Engineer: The target is a DUF7793 domain-containing protein from Actinomycetes, possibly just one domain of it, and the binder is a nanobody.

Target sequence: MATADKGYRVSWDERAGVARTDWQPGAHCDLALAKAIDEEIHALGRGRVLSLVDLRDGVQIDRDAREYFIDQNPHYRAVALVADNAPARMLANFFLGLKRGENPVRMFGSEADAIAWLQAQP

Starting nanobody: QVQLVESGGGLVQAGGSLRLSCVVSGSTPDLVMVGWYRQAPGKQRELVAAIATTGFTDYVDSVKGRFTISKDNAKKTVYLQMNSLKPEDTADYFCNLVDLLNPKHQVWGQGTQVTVSS

Modelled complex:
């Protein structure tokens, strides 16, 4: 399921043991894309995953896509949001304030700190 | 249509204070960042401080403890209180508004000059 031309990539980082969601600059996430990302995460076949979501390059997120991501998703054990610039941190902070699930979600300024935290989750 | 008008710049002695204002007019998106950026001659424009609709703030390290960003929703104004000013704070200061859910859509003001003398 190659999705490189859609402005995002879901992959498995074997060394870190985490699922990754990365965005190309200028990416646009509508509701259909949000659901496709969720299905790609499930298709990894790894049960509930430790997930790293890279917000550093920015992404346009439609309102219904945003609401879709905010609801608890059974595919995740923990989610780390990587945000090293003010717009990315403010977007991540907004999602953290609206989180409704029990899985841990936390923001980090570096990918290395995010991965270390994910690897420490039960 | 969003418009930003800056004011409050000027000449000040080192150690002094200035308060910049950014008046936001027009309809704004629900989730925005308003930021103050600065650009000294020959340098890249850099973020100084920013505030989101949620109230979350961010600062570049070199101004932490000296500058405070705040907002007055009734006046649709974002302020940058600049204390303990240093000559290296000399720059053109620009107000910027970013739609956080569509960040390619940004609005810039025309800028206000701050000059800090020794």
């Amino acid at each position: 399921m190659a999705t490189a031309d859609k402005g995002y990539r879901v992959s498995w980082d074997e060394r870190a043991g985490v699922a990754r969601t990365d965005w190309q600059p200028g990416a646009h996430c509508d509701l259909a894309l949000a659901k496709a990302i969720d299905e790609e995460i499930h298709a990894l076949g790894r049960g509930r995953v430790l997930s790293l979501v890279d917000l550093r390059d920015g992404v346009q997120i439609d309102r219904d896509a945003r609401e879709y991501f905010i609801d608890q998703n059974p595919h995740y054990r923990a989610v780390a949001l990587v945000a090293d610039n003010a717009p990315a941190r403010m977007l991540a902070n907004f999602f953290l304030g609206l989180k409704r699930g029990e899985n841990p979600v936390r923001m980090f300024g570096s990918e290395a700190d995010a991965i270390a935290w994910l690897q420490a989750q039960p | 249509q969003v418009q930003l008008v800056e004011s409050g710049g000027g000449l000040v002695q080192a150690g002094g204070s200035l308060r910049l204002s950014c008046v936001v007019s027009g309809s704004t998106p629900d989730l925005v960042m308003v930021g103050w950026y600065r650009q000294a001659p020959g340098k890249q424009r850099e973020l100084v401080a920013a505030i989101a609709t949620t109230g979350f703030t961010d600062y570049v390290d070199s101004v932490k403890g000296r500058f405070t960003i705040s907002k007055d929703n009734a006046k649709k104004t974002v302020y940058l209180q600049m204390n303990s000013l240093k000559p290296e704070d000399t720059a053109d200061y620009f107000c910027n508004l970013v739609d956080l859910l569509n960040p390619k859509h940004q609005v810039w003001g025309q800028g206000t000059q701050v000059t800090v003398s020794s």

Where is the site?

Analyst: It spans the target's helical residues Arg63 and Arg66, a helical stretch from Ala86 to Phe95, and loops at Pro25–Gly26 and Gly58–Ile61. Numbering is sequential along each chain, with no antibody scheme. Every structure and binding change here comes from a computed model, not a measurement.

Engineer: Each step mutates the parent, the best nanobody so far. Is p.Leu31Gln, in CDR1, worth pursuing for binding?

Analyst: Not on this parent; it is predicted to bind worse. Neither the starting design nor the variant has a reliable placement on the target, so no contacts can explain the drop.

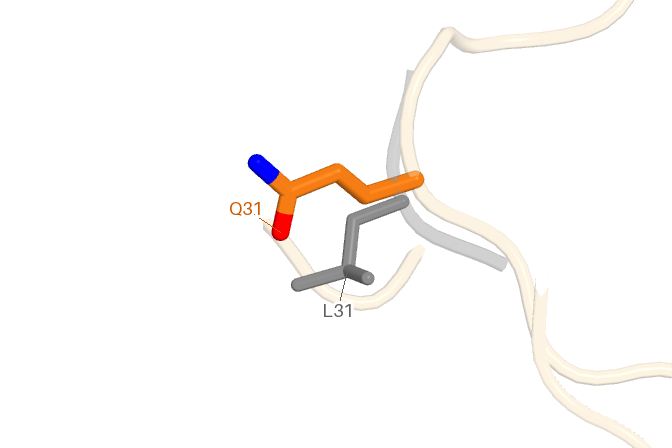
The p.Leu31Gln overlay shows the old side chain in gray and the new in orange, with no target residue (blue in these close-ups) near enough to draw. Throughout, dashed lines are the polar contacts of just the one model drawn; some don't hold up in repeat predictions, and the text doesn't count them.

Engineer: Say whether p.Asp58Gly, in CDR2, hurts or helps.

Analyst: It hurts predicted binding. Glycine gives up a negative charge and loosens the backbone, but with the docking still uncertain, the cause is unclear. The starting design remains the parent.

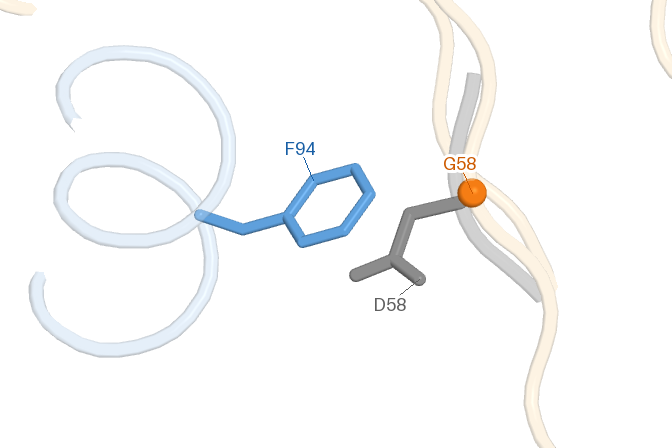
The p.Asp58Gly overlay, with target Phe94.

Engineer: Is p.Pro103Met, in CDR3, deleterious?

Analyst: No, it is predicted to be advantageous, and it becomes the parent. A credible complex now appears, with Met103 against the target's Pro87 and Leu91. Its long, flexible, nonpolar side chain probably suits that greasy surface, and removing proline may also free the loop to fit.

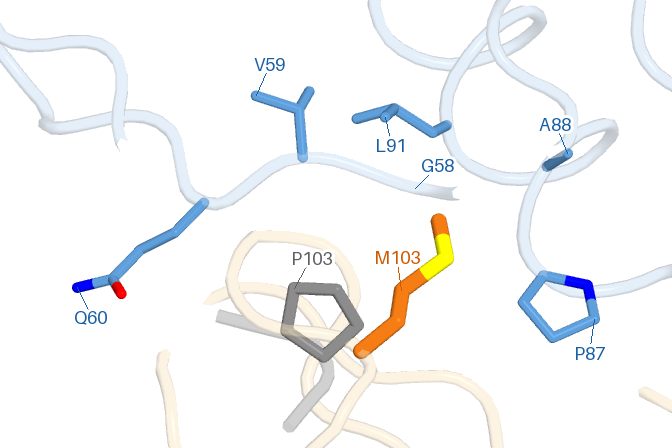
Mutation p.Pro103Met, with target Gly58, Val59, Gln60, Pro87, Ala88 and Leu91.

Engineer: Is p.Leu101Phe, also in CDR3, worth pursuing?

Analyst: Yes, it is predicted to bind better, and it carries forward. Leu101 rests against target Arg66 and makes a backbone-to-backbone hydrogen bond with target Ile61. Phenylalanine keeps these and also reaches the target's Leu91 and Phe94, so the ring seems to fill hydrophobic space that leucine leaves open. Elsewhere, binder Asp58 gains contact with target Ala86.

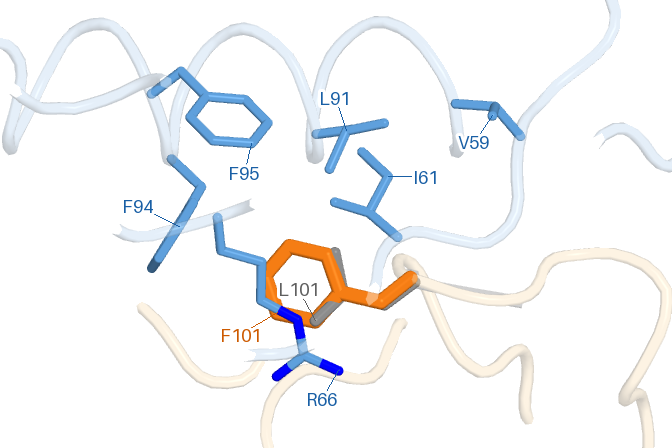
Mutation p.Leu101Phe, with target Ile61, Arg66, Leu91, Phe94 and Phe95.

Engineer: Does p.Asp58Glu hurt or help?

Analyst: It helps in the model, and the parent takes it on. Asp58 touches target Ala86 and forms a salt bridge with target Arg89. Glutamate preserves that and adds packing against the target's Arg89 and Met90. Its extra methylene plausibly lets it lie along the helix while still pairing its charge.

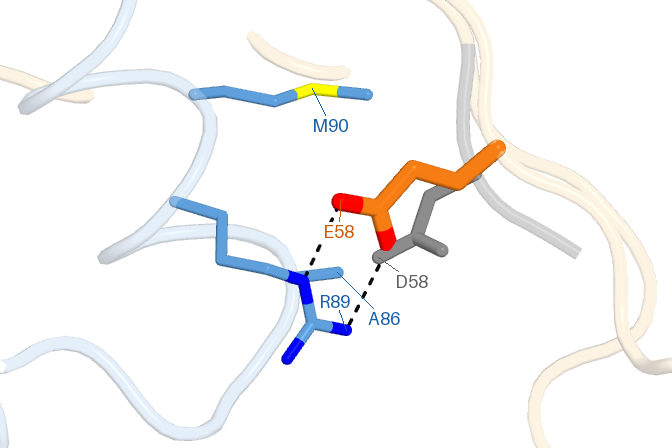
Mutation p.Asp58Glu, with target Ala86, Arg89 and Met90.

Engineer: Is p.Phe56Ser, in CDR2, deleterious?

Analyst: No, it is predicted to be about neutral, and the parent keeps Phe56. The ring lies on the target's Met90 and Asn93, whereas serine only grazes Met90. Binder Asp30 also loses its salt bridge to target Arg66. Apparently neither that bridge nor the ring is essential.

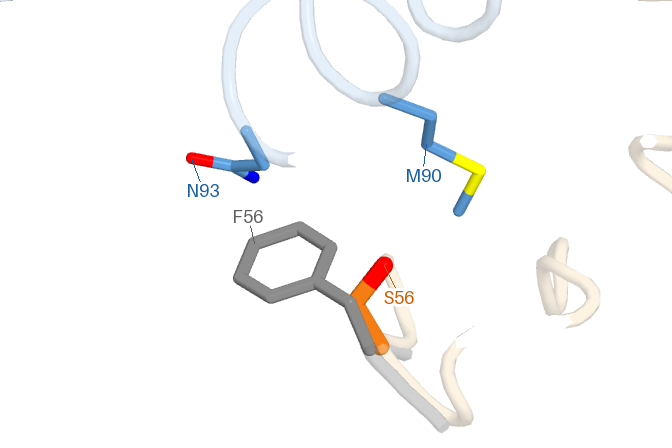
Mutation p.Phe56Ser, with target Met90 and Asn93.

Engineer: Is p.Ile51Phe, in the same loop, worth pursuing?

Analyst: No, modelled binding is worse. Either side chain only brushes target Met90, so the contacts don't explain it. The larger ring may disturb the nanobody's own packing while adding nothing at the interface.

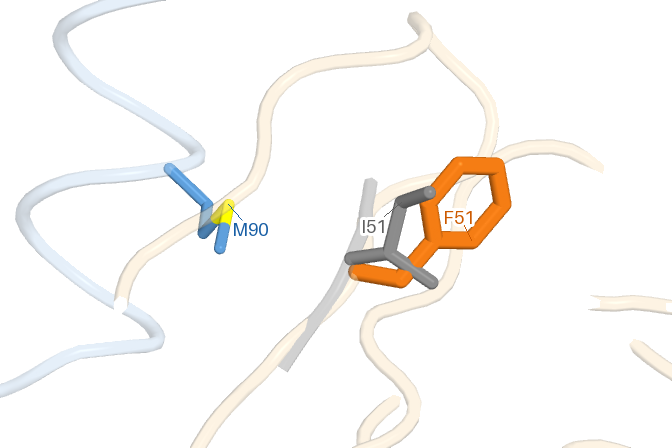
Mutation p.Ile51Phe, with target Met90.

Engineer: Say whether p.Phe101Gln hurts or helps.

Analyst: It hurts predicted binding badly. In this parent, Phe101 nestles among the target's Ile61, Arg66, Leu91 and Phe94. Glutamine merely skims target Gln60, Ile61 and Arg66, and the backbone hydrogen bond disappears. Binder Asp30 loses its salt bridges to target Arg63 and Arg66, although binder Thr54 picks up target Phe94. A polar amide seems a poor substitute for the ring in this largely nonpolar spot.

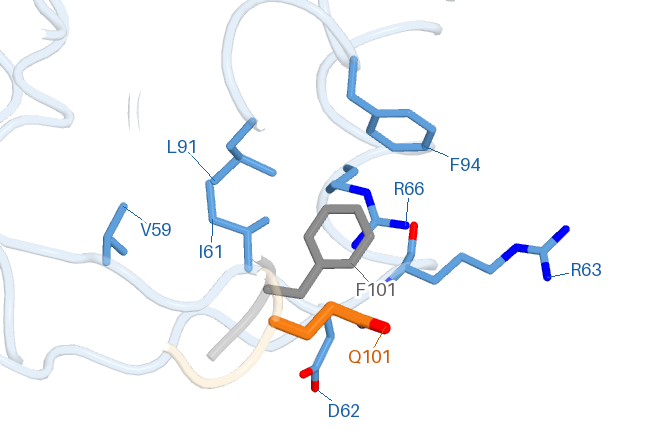
Mutation p.Phe101Gln, with target Ile61, Arg63, Arg66, Leu91 and Phe94.

Engineer: Is p.Leu100Gln, next door in CDR3, deleterious?

Analyst: Yes, severely so in the prediction. Leu100 sits against the target's Pro87 and Met90, and with glutamine the model no longer settles on a complex. Those nonpolar side chains offer an amide no hydrogen bonds to replace the ones it makes with water, which may be why.

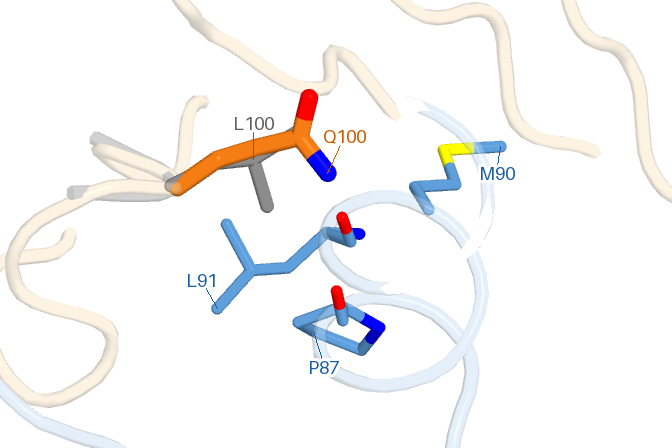
Mutation p.Leu100Gln overlaid on the parent complex, with target Pro87, Met90 and Leu91.

Engineer: Is p.Ala50Pro, in CDR2, worth pursuing?

Analyst: No, it is expected to bind far worse. Ala50 has only a glancing contact with target Met90, yet the variant cannot be placed reliably. Losing so little contact hardly explains that. Proline may distort the strand that supports CDR2.

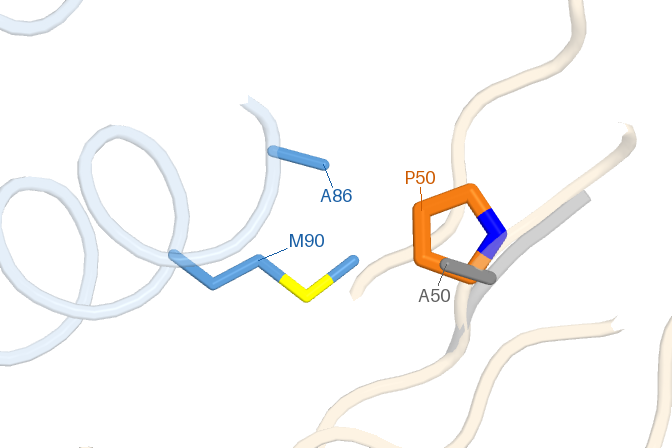
Mutation p.Ala50Pro overlaid on the parent complex, with target Ala86 and Met90.

Engineer: Does p.Leu100Arg hurt or help?

Analyst: It hurts greatly in the model. Leucine's fit against target Pro87 and Met90 gives way to an uncertain docking. Together with the glutamine result, this suggests that the patch tolerates neither a polar group nor a bulky charged one.

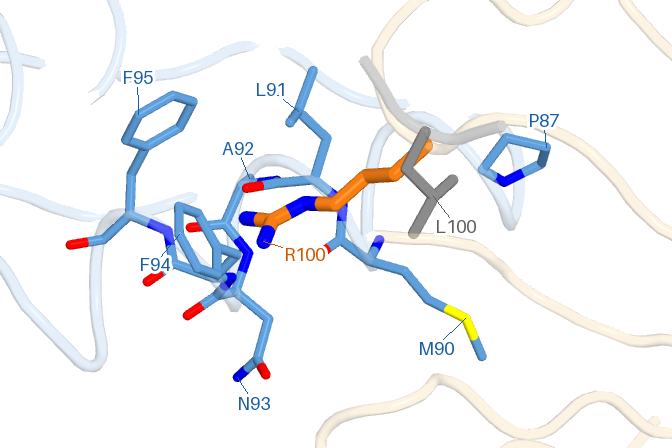
Mutation p.Leu100Arg overlaid on the parent complex, with target Pro87, Met90, Leu91 and Phe94.

Engineer: Is p.Phe101Leu deleterious?

Analyst: Yes, the reversion lowers predicted binding. Leucine holds on to target Arg66 but loses the target's Ile61, Leu91 and Phe94, and in this background the backbone hydrogen bond too. Binder Met103 gains target Gly58, while binder Asp30 loses its bridge to target Arg66. This again points to the value of the ring's reach.

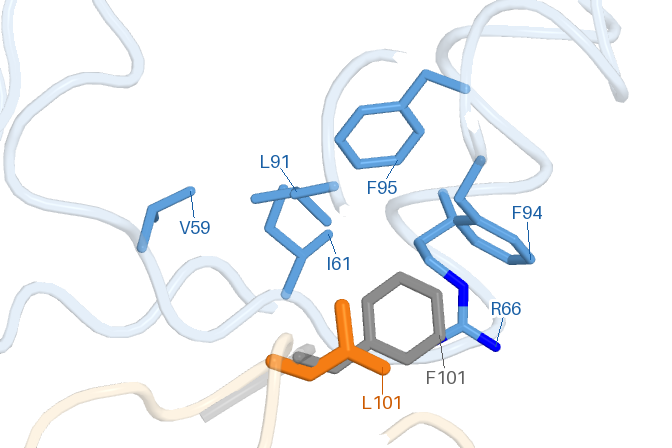
Mutation p.Phe101Leu, with target Ile61, Arg66, Leu91, Phe94 and Phe95.

Engineer: Is p.Ala50Val worth pursuing?

Analyst: No, predicted binding is far worse. Alanine's light touch on target Met90 is replaced by no dependable complex at all. Valine lacks proline's backbone constraint, so a shared explanation is that position 50 has little room for anything bigger than alanine, though the contacts don't establish that.

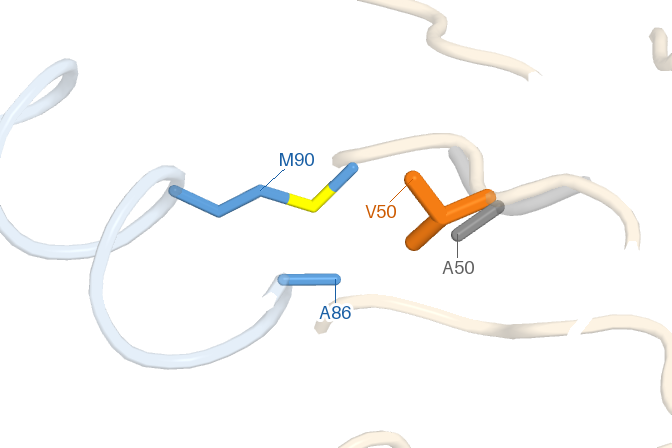
Mutation p.Ala50Val overlaid on the parent complex, with target Ala86 and Met90.

Engineer: Say whether p.Asn102Met, in CDR3, hurts or helps.

Analyst: It hurts computed binding. Both side chains lie against target Gln60, but their neighbors shift. Binder Phe101 gains target Gln60, and binder Met103 gains target Gly58 and Ala88. Meanwhile, Phe101 loses its backbone hydrogen bond to target Ile61, and binder Asp30 its bridge to target Arg63. The added packing apparently fails to repay those polar interactions.

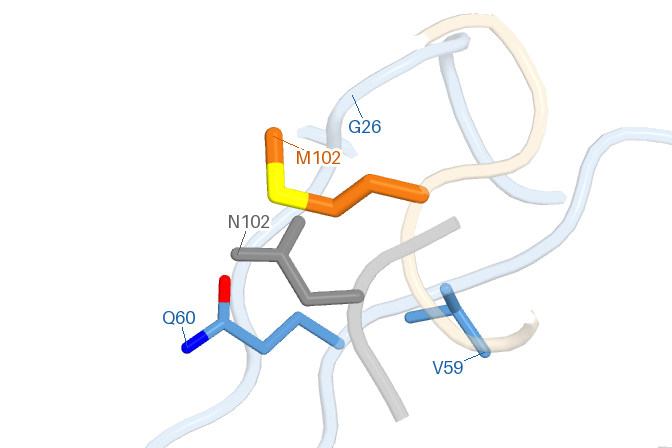
Mutation p.Asn102Met, with target Gly26, Val59 and Gln60.

Engineer: Is p.Phe101Thr deleterious?

Analyst: Yes, the prediction is weaker binding. Threonine keeps the backbone hydrogen bond and the packing on target Ile61 and Arg66, and even adds a hydrogen bond to Arg66. Binder Thr54 also meets target Phe94. But position 101 no longer reaches the target's Leu91 or Phe94, which suggests that hydrogen bonds cannot replace the ring's hydrophobic contact.

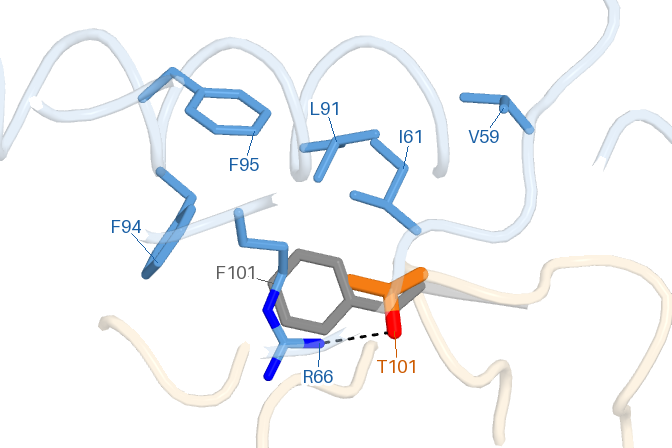
Mutation p.Phe101Thr, with target Ile61, Arg66, Leu91 and Phe94.

Engineer: Is p.Phe101Asn worth pursuing?

Analyst: No, it is modelled as binding worse. Asparagine leaves the ring's partners, loses the backbone hydrogen bond and lies against target Val59 and Gln60. Binder Thr54, Val98 and Met103 gain target Phe94, Pro87 and Gly58, respectively. The interface seems to rearrange without making up for the ring.

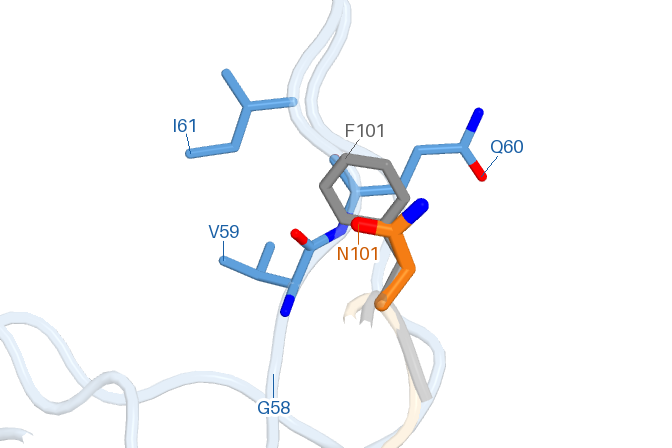
The p.Phe101Asn overlay, with target Gly58, Val59, Gln60 and Ile61.

Engineer: Does p.Phe101Ile hurt or help?

Analyst: It hurts predicted binding sharply. Isoleucine also moves to target Val59 and Gln60, giving up the ring's contacts and the backbone hydrogen bond, and binder Asp30 loses its bridge to target Arg66. Being hydrophobic appears insufficient without phenylalanine's size and flat shape. The contacts don't settle why isoleucine fares worse than asparagine.

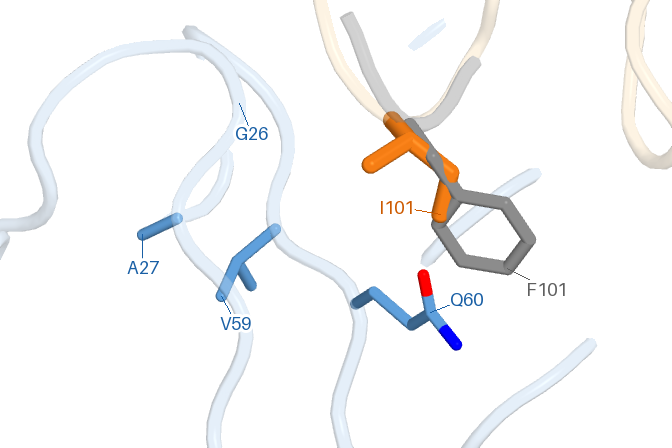
The p.Phe101Ile overlay, with target Gly26, Ala27, Val59 and Gln60.

Engineer: Is p.Leu31Gln deleterious on the current parent?

Analyst: No, here it is predicted to be advantageous, and it is kept. Leucine and glutamine both lie against target Phe94, so the contacts don't account for the gain. The same mutation scores worse on the starting design, so its effect seems to depend on the rest of the binder, perhaps on already having a settled interface.

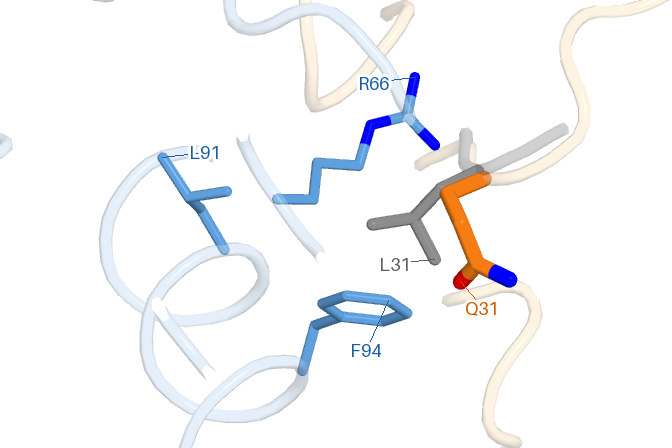
Mutation p.Leu31Gln, with target Arg66, Leu91 and Phe94.

Engineer: Which design is best overall?

Analyst: The one carrying p.Leu31Gln, p.Asp58Glu, p.Leu101Phe and p.Pro103Met. It is predicted to bind far better than the start, with a confidently modelled interface.

Final nanobody: QVQLVESGGGLVQAGGSLRLSCVVSGSTPDQVMVGWYRQAPGKQRELVAAIATTGFTEYVDSVKGRFTISKDNAKKTVYLQMNSLKPEDTADYFCNLVDLFNMKHQVWGQGTQVTVSS

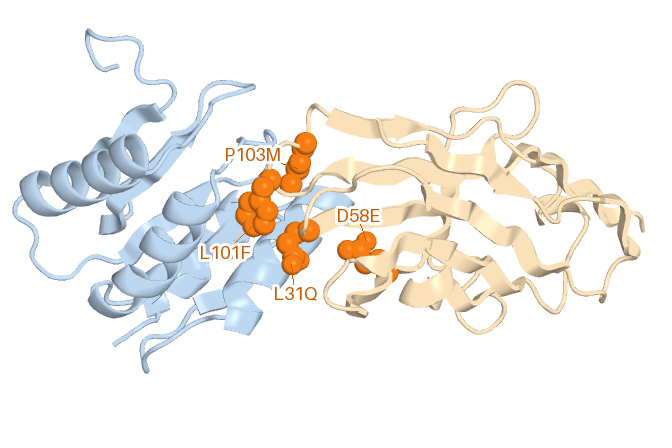
The whole final complex, with the target pale blue, the binder pale orange and side chains that differ from the start as orange spheres.

Engineer: So what does this target want from a binder?

Analyst: The predictions favor a hydrophobic CDR3 core. Binder Leu100 covers target Pro87 and Met90, and binder Met103 lies on target Gly58, Pro87 and Leu91. Binder Phe101 sets its ring among target Ile61, Arg66, Leu91, Phe94 and Phe95, while its backbone hydrogen-bonds to Ile61.

Around that core, they favor acidic side chains facing the target's arginines. Binder Glu58 pairs with Arg89 and packs better than aspartate, while binder Asp30 pairs with Arg63 and Arg66, though its own contribution is untested. Binder Gln31 is preferred beside target Phe94 once the rest is in place, and binder position 56 tolerates a small polar residue.

In the binder, the predictions argue against polar or charged residues at 100, smaller or nonaromatic ones at 101, methionine in place of Asn102, proline at 103, and extra bulk at Ala50 or Ile51.